The target is rifampin ADP-ribosyl transferase, a bacterial enzyme that inactivates the antibiotic rifampin. Its site combines helices and loops, and the binder is a 64-residue miniprotein with three helices.

Target sequence: MSCLTPRRSSLVRPGSSGQYSGAMHQALDDGPFFHGTKADLGIGDLLTAGFRSNYRPEIVMNHIYFTALRDGAGLAAELATGDGAPRVYVVEPTGDFENDPNVTDKKFPGNPTHSYRSAEPLRVVGEITDWTRPEPESLQRMRDRLAAIAADDRGEIIN

Starting binder: LDFYRALASFLIYFMADTDEEFDEAVELADDVARSMGILSSEDDEEAREFVEEQRREWRRARRR

This is the structural model for those sequences.
């Protein structure tokens, strides 16, 4: 589960696209890319798909997730389940990648979280330690609301 | 400001079934973004305009 990927509703599949001729279309970002996690990783490690969903443990995620927004990766690291310290890694995809369909062209056009996923591994190429953490009270309010939503809805994930 | 827009859109999408929940989602996004130092008073006009546009679209979608 990468960044801010929604789990609540993947039913909304509007056909609208951010493609526009004559202007910059919504191309994929060129990088740098980030992955927020509580896992302790080393430079050169490969991040592979196969994690269990944090909300639906019976679901094995077929993709590994990342974002071009370092602050988004930081928040994802804070929200990740687990006992480790939150960390933000700089990553490079080793194969093809795509916009994360869980947050792309939903109620809002485009990919506002700049979130991506790949079925191929990501390579850890660095770690950022100067990212800004939310105040603990603000983060806890967000955690509580997201947990309440997950418990009520059970959410669908586009795997 | 790009991250704020992303965060607000995410929270509205997941939290808001009522007008009260919409306001709560925005307030939470504001709180988190300010605590991270990525939303300041210089951004207030643009952030407000974004939120009001999102409110119109969100209300339209809710009517089903």

One target helix presents S138, R141, M142, R145, L146 and I149, flanked by loop residues T132 to E135 and R154. Another carries D71, G72 and L75, while a separate loop supplies V103, K106, K107 and F108.

All structures here, and all judgments of whether binding gains, loses or holds, come from computation rather than measurement. Each variant is built on and compared with the current lead, the best design so far, beginning with the starting binder. Substitutions always refer to binder residues.

## Variant 1

What does M15→F do in helix 1, where the methionine lies against the target's R145 and I149?

Result: Predicted binding is essentially unchanged, and the starting design stays. F15 keeps both neighbours, reaches the target's L146 and makes a backbone hydrogen bond to R154. The ring appears to fit, but its extra contacts bring no clear benefit.

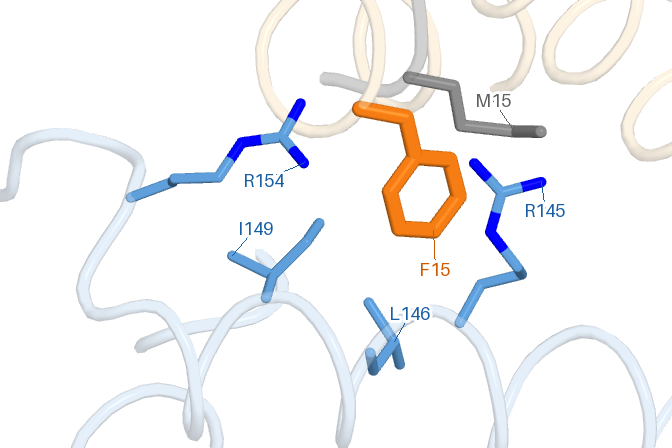
M15→F is shown with the old side chain gray, the new one orange, and target residues R145, L146, I149 and R154 blue. Dashes in these pictures mark polar contacts in a single prediction; the discussion ignores those that don't recur across predictions.

## Variant 2

How does A6→V + L7→P + F10→V + E21→F fare? In helix 1, A6 touches the target's T113, L7 grazes L75 and M142, and F10 meets L4. E21, in helix 2, only brushes the target's R145.

Result: The variant ranks lower and is dropped. It cannot be placed reliably on the target, so its contacts are unknown. Proline may disrupt helix 1, though no substitution is tested alone.

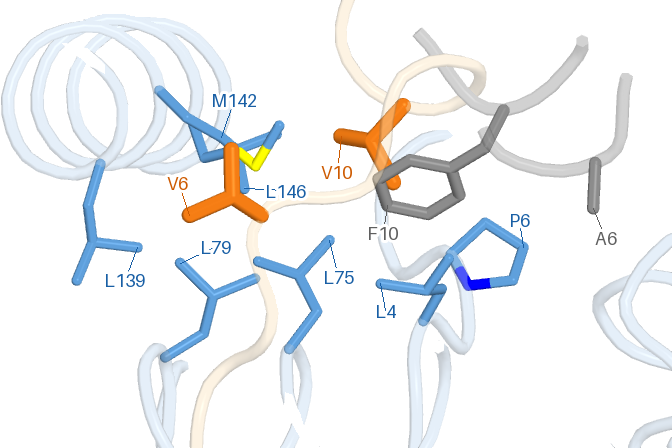
F10→V and A6→V are overlaid on the earlier design's pose, near target residues L4, L75, M142 and L146.

## Variant 3

What follows from I38→K, in the loop after helix 2, where the isoleucine rests against the target's D71?

Result: Predicted affinity rises sharply, and this becomes the current lead. K38 forms a salt bridge with the target's D71 and touches T132. Elsewhere, binder I12 gains a backbone hydrogen bond to K107, and binder Y13 bonds to the backbone of V103 and K106. A positive charge plausibly suits the acidic neighbour better than a hydrocarbon does, although the gain need not come from the salt bridge itself.

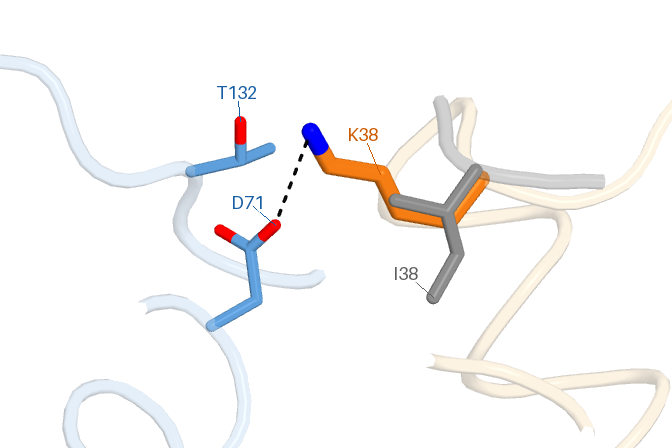
I38→K is shown with target residues D71 and T132.

## Variant 4

What happens with M36→S at the end of helix 2, where the methionine sits on the target's T132 and P134?

Result: Predicted binding is reduced, so M36 stays. Serine makes only glancing contact with target residues T132 to P134. It probably lacks the length and nonpolar surface to cover this loop.

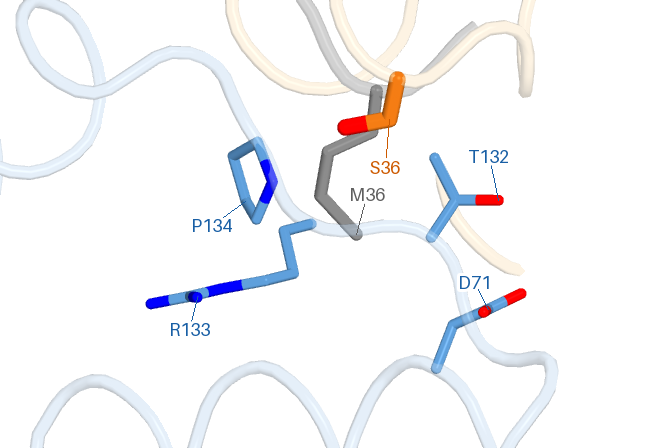
M36→S appears beside target residues D71, T132, R133 and P134.

## Variant 5

What is the effect of A6→T + S9→L in helix 1? A6 contacts the target's T113, and S9 lies against F108 and P112.

Result: Predicted affinity decreases, and neither substitution is kept. Both new residues retain those partners, and T6 adds the target's L69. However, binder F3 loses G72 and binder Y13 loses its hydrogen bond to K106. The added bulk may nudge the helix out of place.

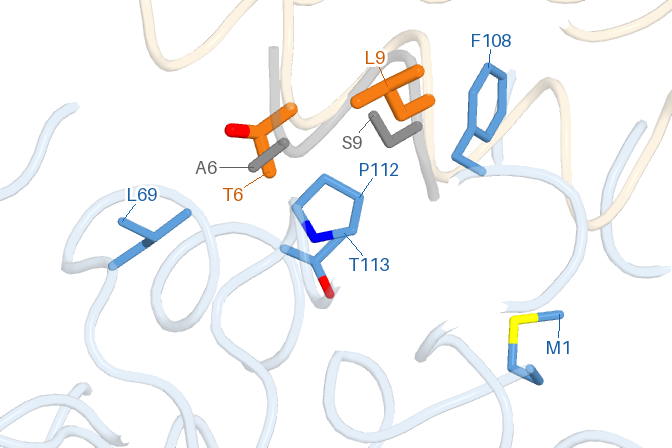
S9→L and A6→T are drawn with target residues L69, F108, P112 and T113.

## Variant 6

How does F10→L + E21→W compare? F10 touches the target's L4, while E21 forms a salt bridge with R154 in the current lead.

Result: Predicted affinity is lower, and the pair is set aside. L10 meets the target's M1 and T113, and W21 leans on R145 with no salt bridge. Binder Y13 also loses hydrogen bonds to V103 and K106. Losing either the ring at position 10 or the charge at 21 could be responsible.

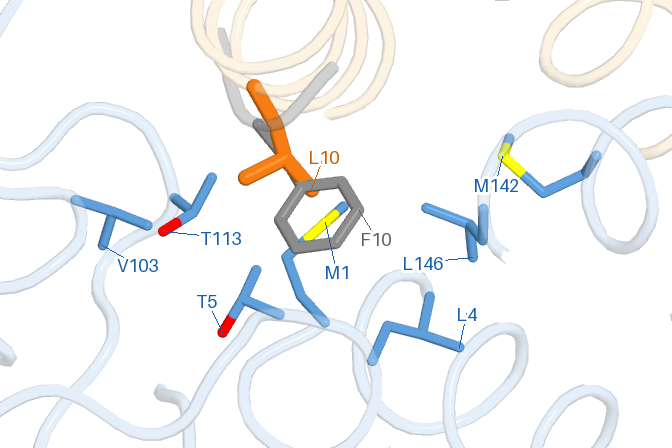
F10→L is shown among target residues including M1, L4, V103 and T113.

## Variant 7

What comes of M15→F + A61→V? M15 now touches the target's R145 and bonds through its backbone to R154, while A61, in helix 3, contacts K107.

Result: This variant ranks lower and is discarded. F15 adds contact with the target's L146 and I149, and V61 still meets K107, so the contacts do not explain the drop. The neutral outcome of variant 1 casts suspicion on V61, but that comparison used a different background.

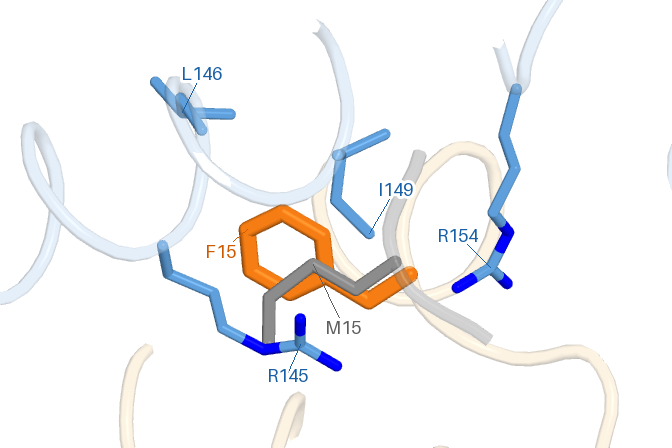
M15→F is drawn with target residues R145, L146, I149 and R154.

## Variant 8

What does Q54→M do in helix 3, where the glutamine rests on the target's F108?

Result: The variant ranks about level with the current lead and is not adopted. M54 also rests on F108, suggesting that this contact does not depend on the glutamine's polar tip.

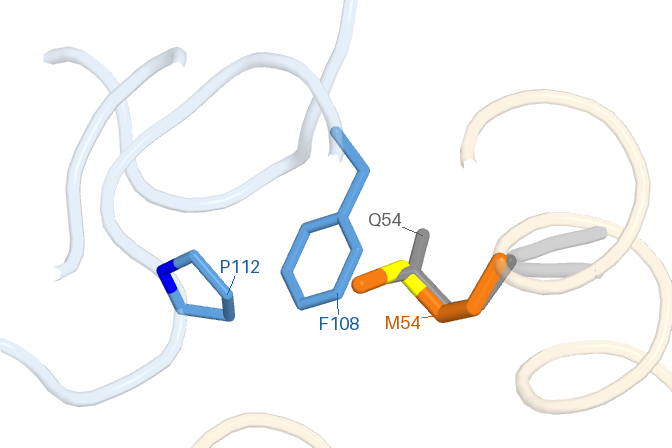
Q54→M appears with target residues F108 and P112.

## Variant 9

How does Y13→E + D31→E + K38→G + D43→N fare? Y13, in helix 1, packs and hydrogen bonds along the target's V103 to F108 loop. D31, in helix 2, bonds to S138 and pairs with R141. K38 engages the target's D71 and T132, and D43, in helix 3, has no lasting contact.

Result: Predicted binding is roughly unchanged, and the current lead stands. E13 still touches the target's K106 and bonds to K107, while E31 keeps the aspartate's interactions and also lies against S138. Neither G38 nor N43 holds a target contact. The salt bridge to D71 is thus either dispensable here or offset by the other substitutions.

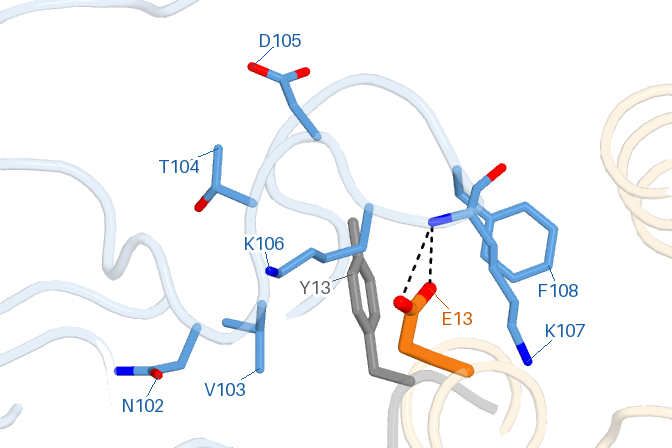
Y13→E is shown along the target loop from N102 to F108.

## Variant 10

What happens with S35→R + M36→E at the end of helix 2? S35 touches the target's E135 and hydrogen bonds to its backbone, and M36 covers T132 and P134.

Result: Predicted affinity falls steeply, and the variant is rejected. No dependable bound arrangement emerges. Two charged side chains may be poor replacements for a compact hydrogen bond donor and a nonpolar contact, though their effects cannot be separated.

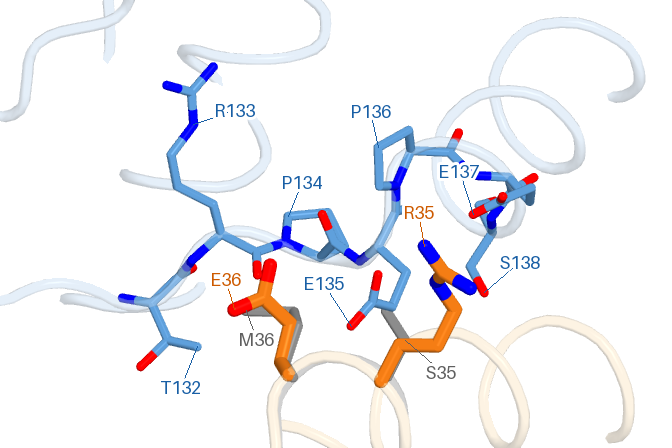
M36→E and S35→R are laid onto the earlier design's pose beside target residues T132 to S138.

## Variant 11

What is the effect of D17→Y, in the loop after helix 1, where the aspartate forms salt bridges with the target's K107 and R154?

Result: Predicted affinity is about the same, and D17 is retained. The tyrosine lies against R154 and hydrogen bonds to its backbone, which may make up for the lost charge pairs.

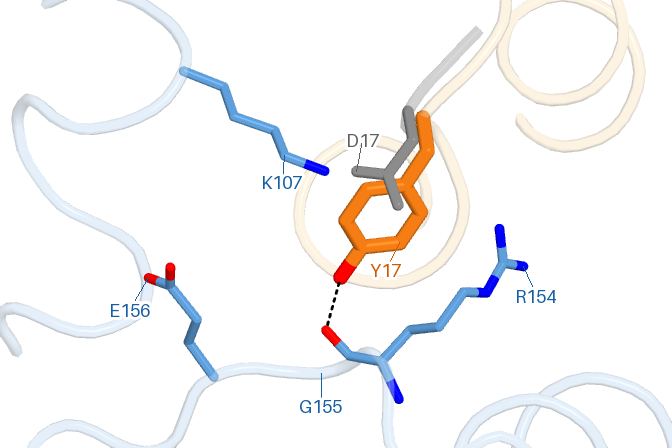
D17→Y is drawn with target residues K107, R154, G155 and E156.

## Variant 12

How does S9→V + I12→G + Y13→H + D31→E compare? S9, I12 and Y13 all touch the target's F108, and the latter two hydrogen bond to its loop. D31 engages the target's S138 and R141.

Result: Predicted binding is greatly reduced, and nothing is carried forward. V9 and H13 only skim the loop, G12 has no stable contact, and binder A16 and D17 lose their links to K107. E31 keeps its partners, so the likelier cause is the loosened hold on the loop, perhaps worsened by glycine destabilizing helix 1.

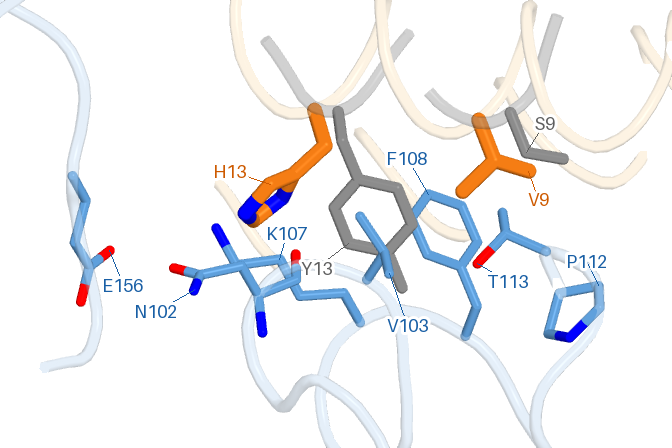
Y13→H and S9→V appear with target residues including N102, V103, K107, F108 and P112.

## Variant 13

What follows from F3→K + I12→M + D31→T + A61→E? F3, early in helix 1, sits on the target's D71 and G72. I12 meets the target's K107 and F108, D31 bonds to S138 and R141, and A61 touches K107.

Result: The variant ranks far lower and is dropped. Its placement is too uncertain to assign contacts. Losing the ring at position 3 or the negative charge at 31 could matter, but neither is isolated.

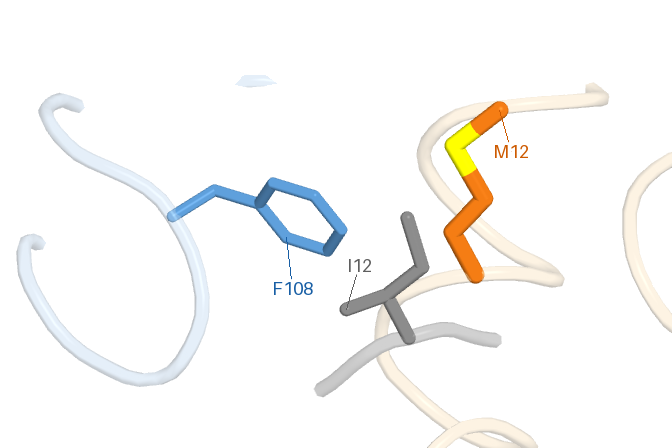
I12→M is shown beside target residue F108.

## Variant 14

What does L28→A do in helix 2, where the leucine nestles against the target's R141, M142 and R145?

Result: Predicted affinity falls, so L28 stays. Alanine scarcely reaches M142 and R145, and binder Y13 loses hydrogen bonds to V103 and K106. Leucine probably fills space between the target's methionine and arginine stems that a methyl group cannot.

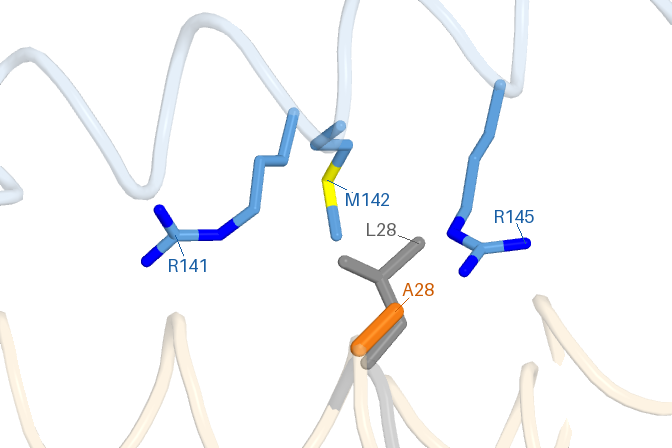
L28→A is drawn with target residues R141, M142 and R145.

## Variant 15

What comes of L1→M + Y13→M + D31→E + Q54→M? L1, at the binder's tip, has no regular partner. Y13 hydrogen bonds to the target backbone at V103, K106 and F108, D31 engages S138 and R141, and Q54 touches F108.

Result: Predicted binding is improved, and all four substitutions enter the current lead. M13 lies against the target's V103, K106 and F108 and keeps a backbone hydrogen bond to K107, so the tyrosine's side-chain bonds appear replaceable. E31 adds packing against S138, M54 stays on F108, and M1 remains unengaged. Binder W58 also reaches F108. Better packing may explain the gain, but no single substitution can be credited, and Q54→M alone was neutral.

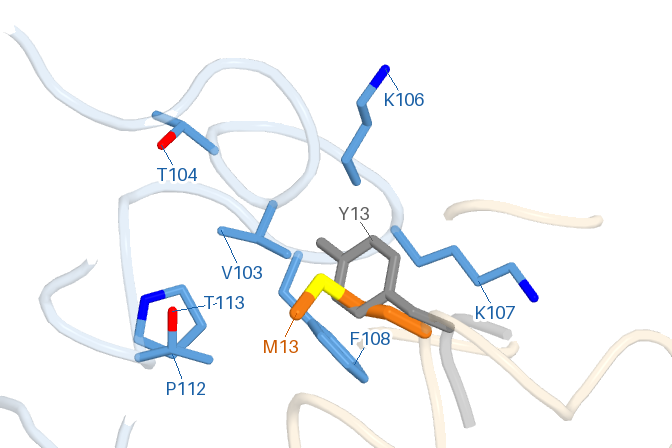
Y13→M appears among target residues including V103, K106, K107 and F108.

## Variant 16

How does F3→R + M36→E fare? F3 rests on the target's D71 and G72, and M36 on T132 and P134.

Result: Predicted affinity is much lower, and the current lead stands. R3 forms a salt bridge with the target's D71 and bonds to the backbone of T132, while E36 keeps T132 but loses P134. The binder shifts, and its E31 loses the hydrogen bond to S138. New polar bonds apparently fail to replace the nonpolar packing, in line with earlier losses involving either position.

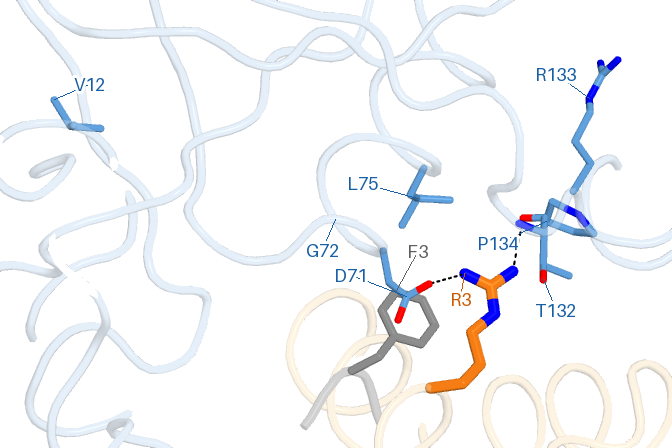
F3→R is shown with target residues including D71, G72, L75 and T132.

## Variant 17

What happens with F14→R + M54→R? In the current lead, F14 in helix 1 lies against the target's L146 and I149, and M54 touches F108.

Result: Predicted affinity increases, making this the current lead. R14 only grazes the target's Y55, L146 and I149, while R54 keeps the F108 contact. Binder S9 regains F108, and binder E21 gains a salt bridge with R145. These indirect changes may contribute, since the arginines' own contacts do not explain the improvement.

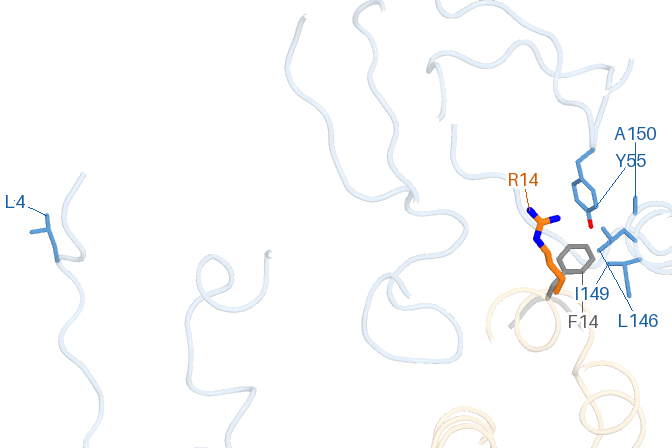
F14→R is drawn with target residues including Y55, L146 and I149.

## Variant 18

What is the effect of V32→E in helix 2, where the valine contacts the target's S138 and M142?

Result: The variant ranks lower, and V32 is kept. E32 retains both contacts and hydrogen bonds to S138, but binder E31 loses its own bond to that serine, and binder E21 loses its salt bridge with R154. The new carboxylate probably competes with its neighbour and sits poorly beside the nonpolar M142.

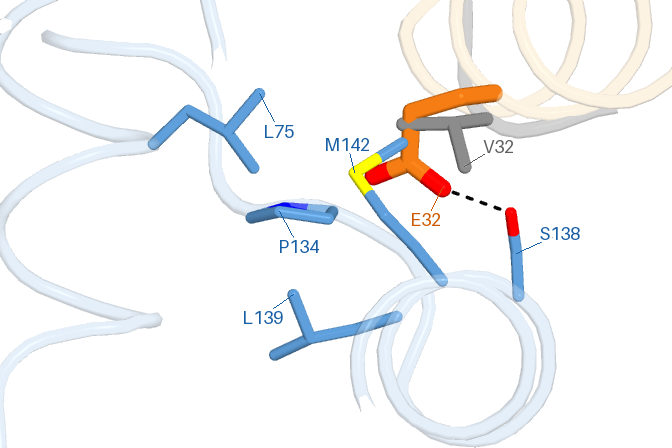
V32→E appears with target residues L75, P134, S138, L139 and M142.

## The final design

The best design is variant 17, which ranks far higher than the start. It differs from the starting binder by L1→M + Y13→M + F14→R + D31→E + I38→K + Q54→R, and its interface is predicted with confidence.

Final binder: MDFYRALASFLIMRMADTDEEFDEAVELADEVARSMGKLSSEDDEEAREFVEERRREWRRARRR

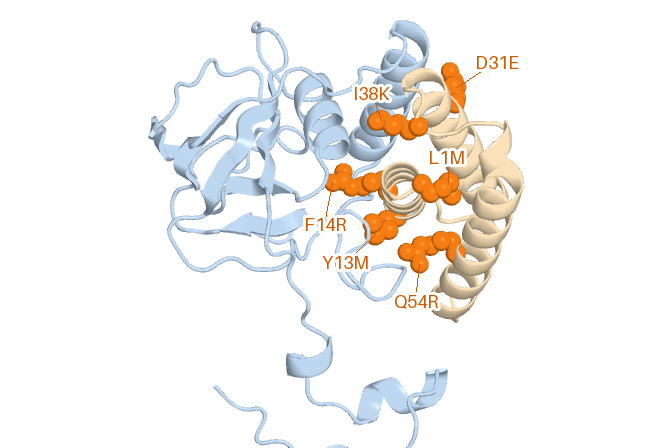
The whole final complex is shown with the target pale blue, the binder pale orange, and side chains that differ from the start as orange spheres.

## What does this target want from a binder?

The predictions favor nonpolar packing bordered by matching charges. Single substitutions support hydrophobic side chains at binder positions 28 and 32, against the target's M142, and at 36, against T132 and P134. Binder F3 and F10 also seem worth keeping, though they were changed only in combinations.

Along the target's V103 to F108 loop, the favored arrangement has small residues at binder positions 6 and 9, isoleucine at 12, and a side chain at 13 that reaches the loop, such as methionine or tyrosine. Position 54 is permissive, with glutamine, methionine and arginine all meeting the target's F108.

Around this core, acidic binder residues 17, 21, 24 and 31 pair with the target's K107, R141, R145 and R154, although 17 also accepts tyrosine. Binder S35 hydrogen bonds to the backbone of E135. Lysine in place of isoleucine at 38, beside the target's D71, gives the largest predicted gain, even though one combination loses it without cost.

The predictions argue against shrinking L28 or M36, placing an acid at 32 or 36, and stripping helix 1 of its loop contacts. Variants with proline or glycine in that helix, or a positive charge at position 3, also rank lower, always alongside other substitutions. An added contact is no guarantee of higher predicted affinity, especially when it displaces an existing one.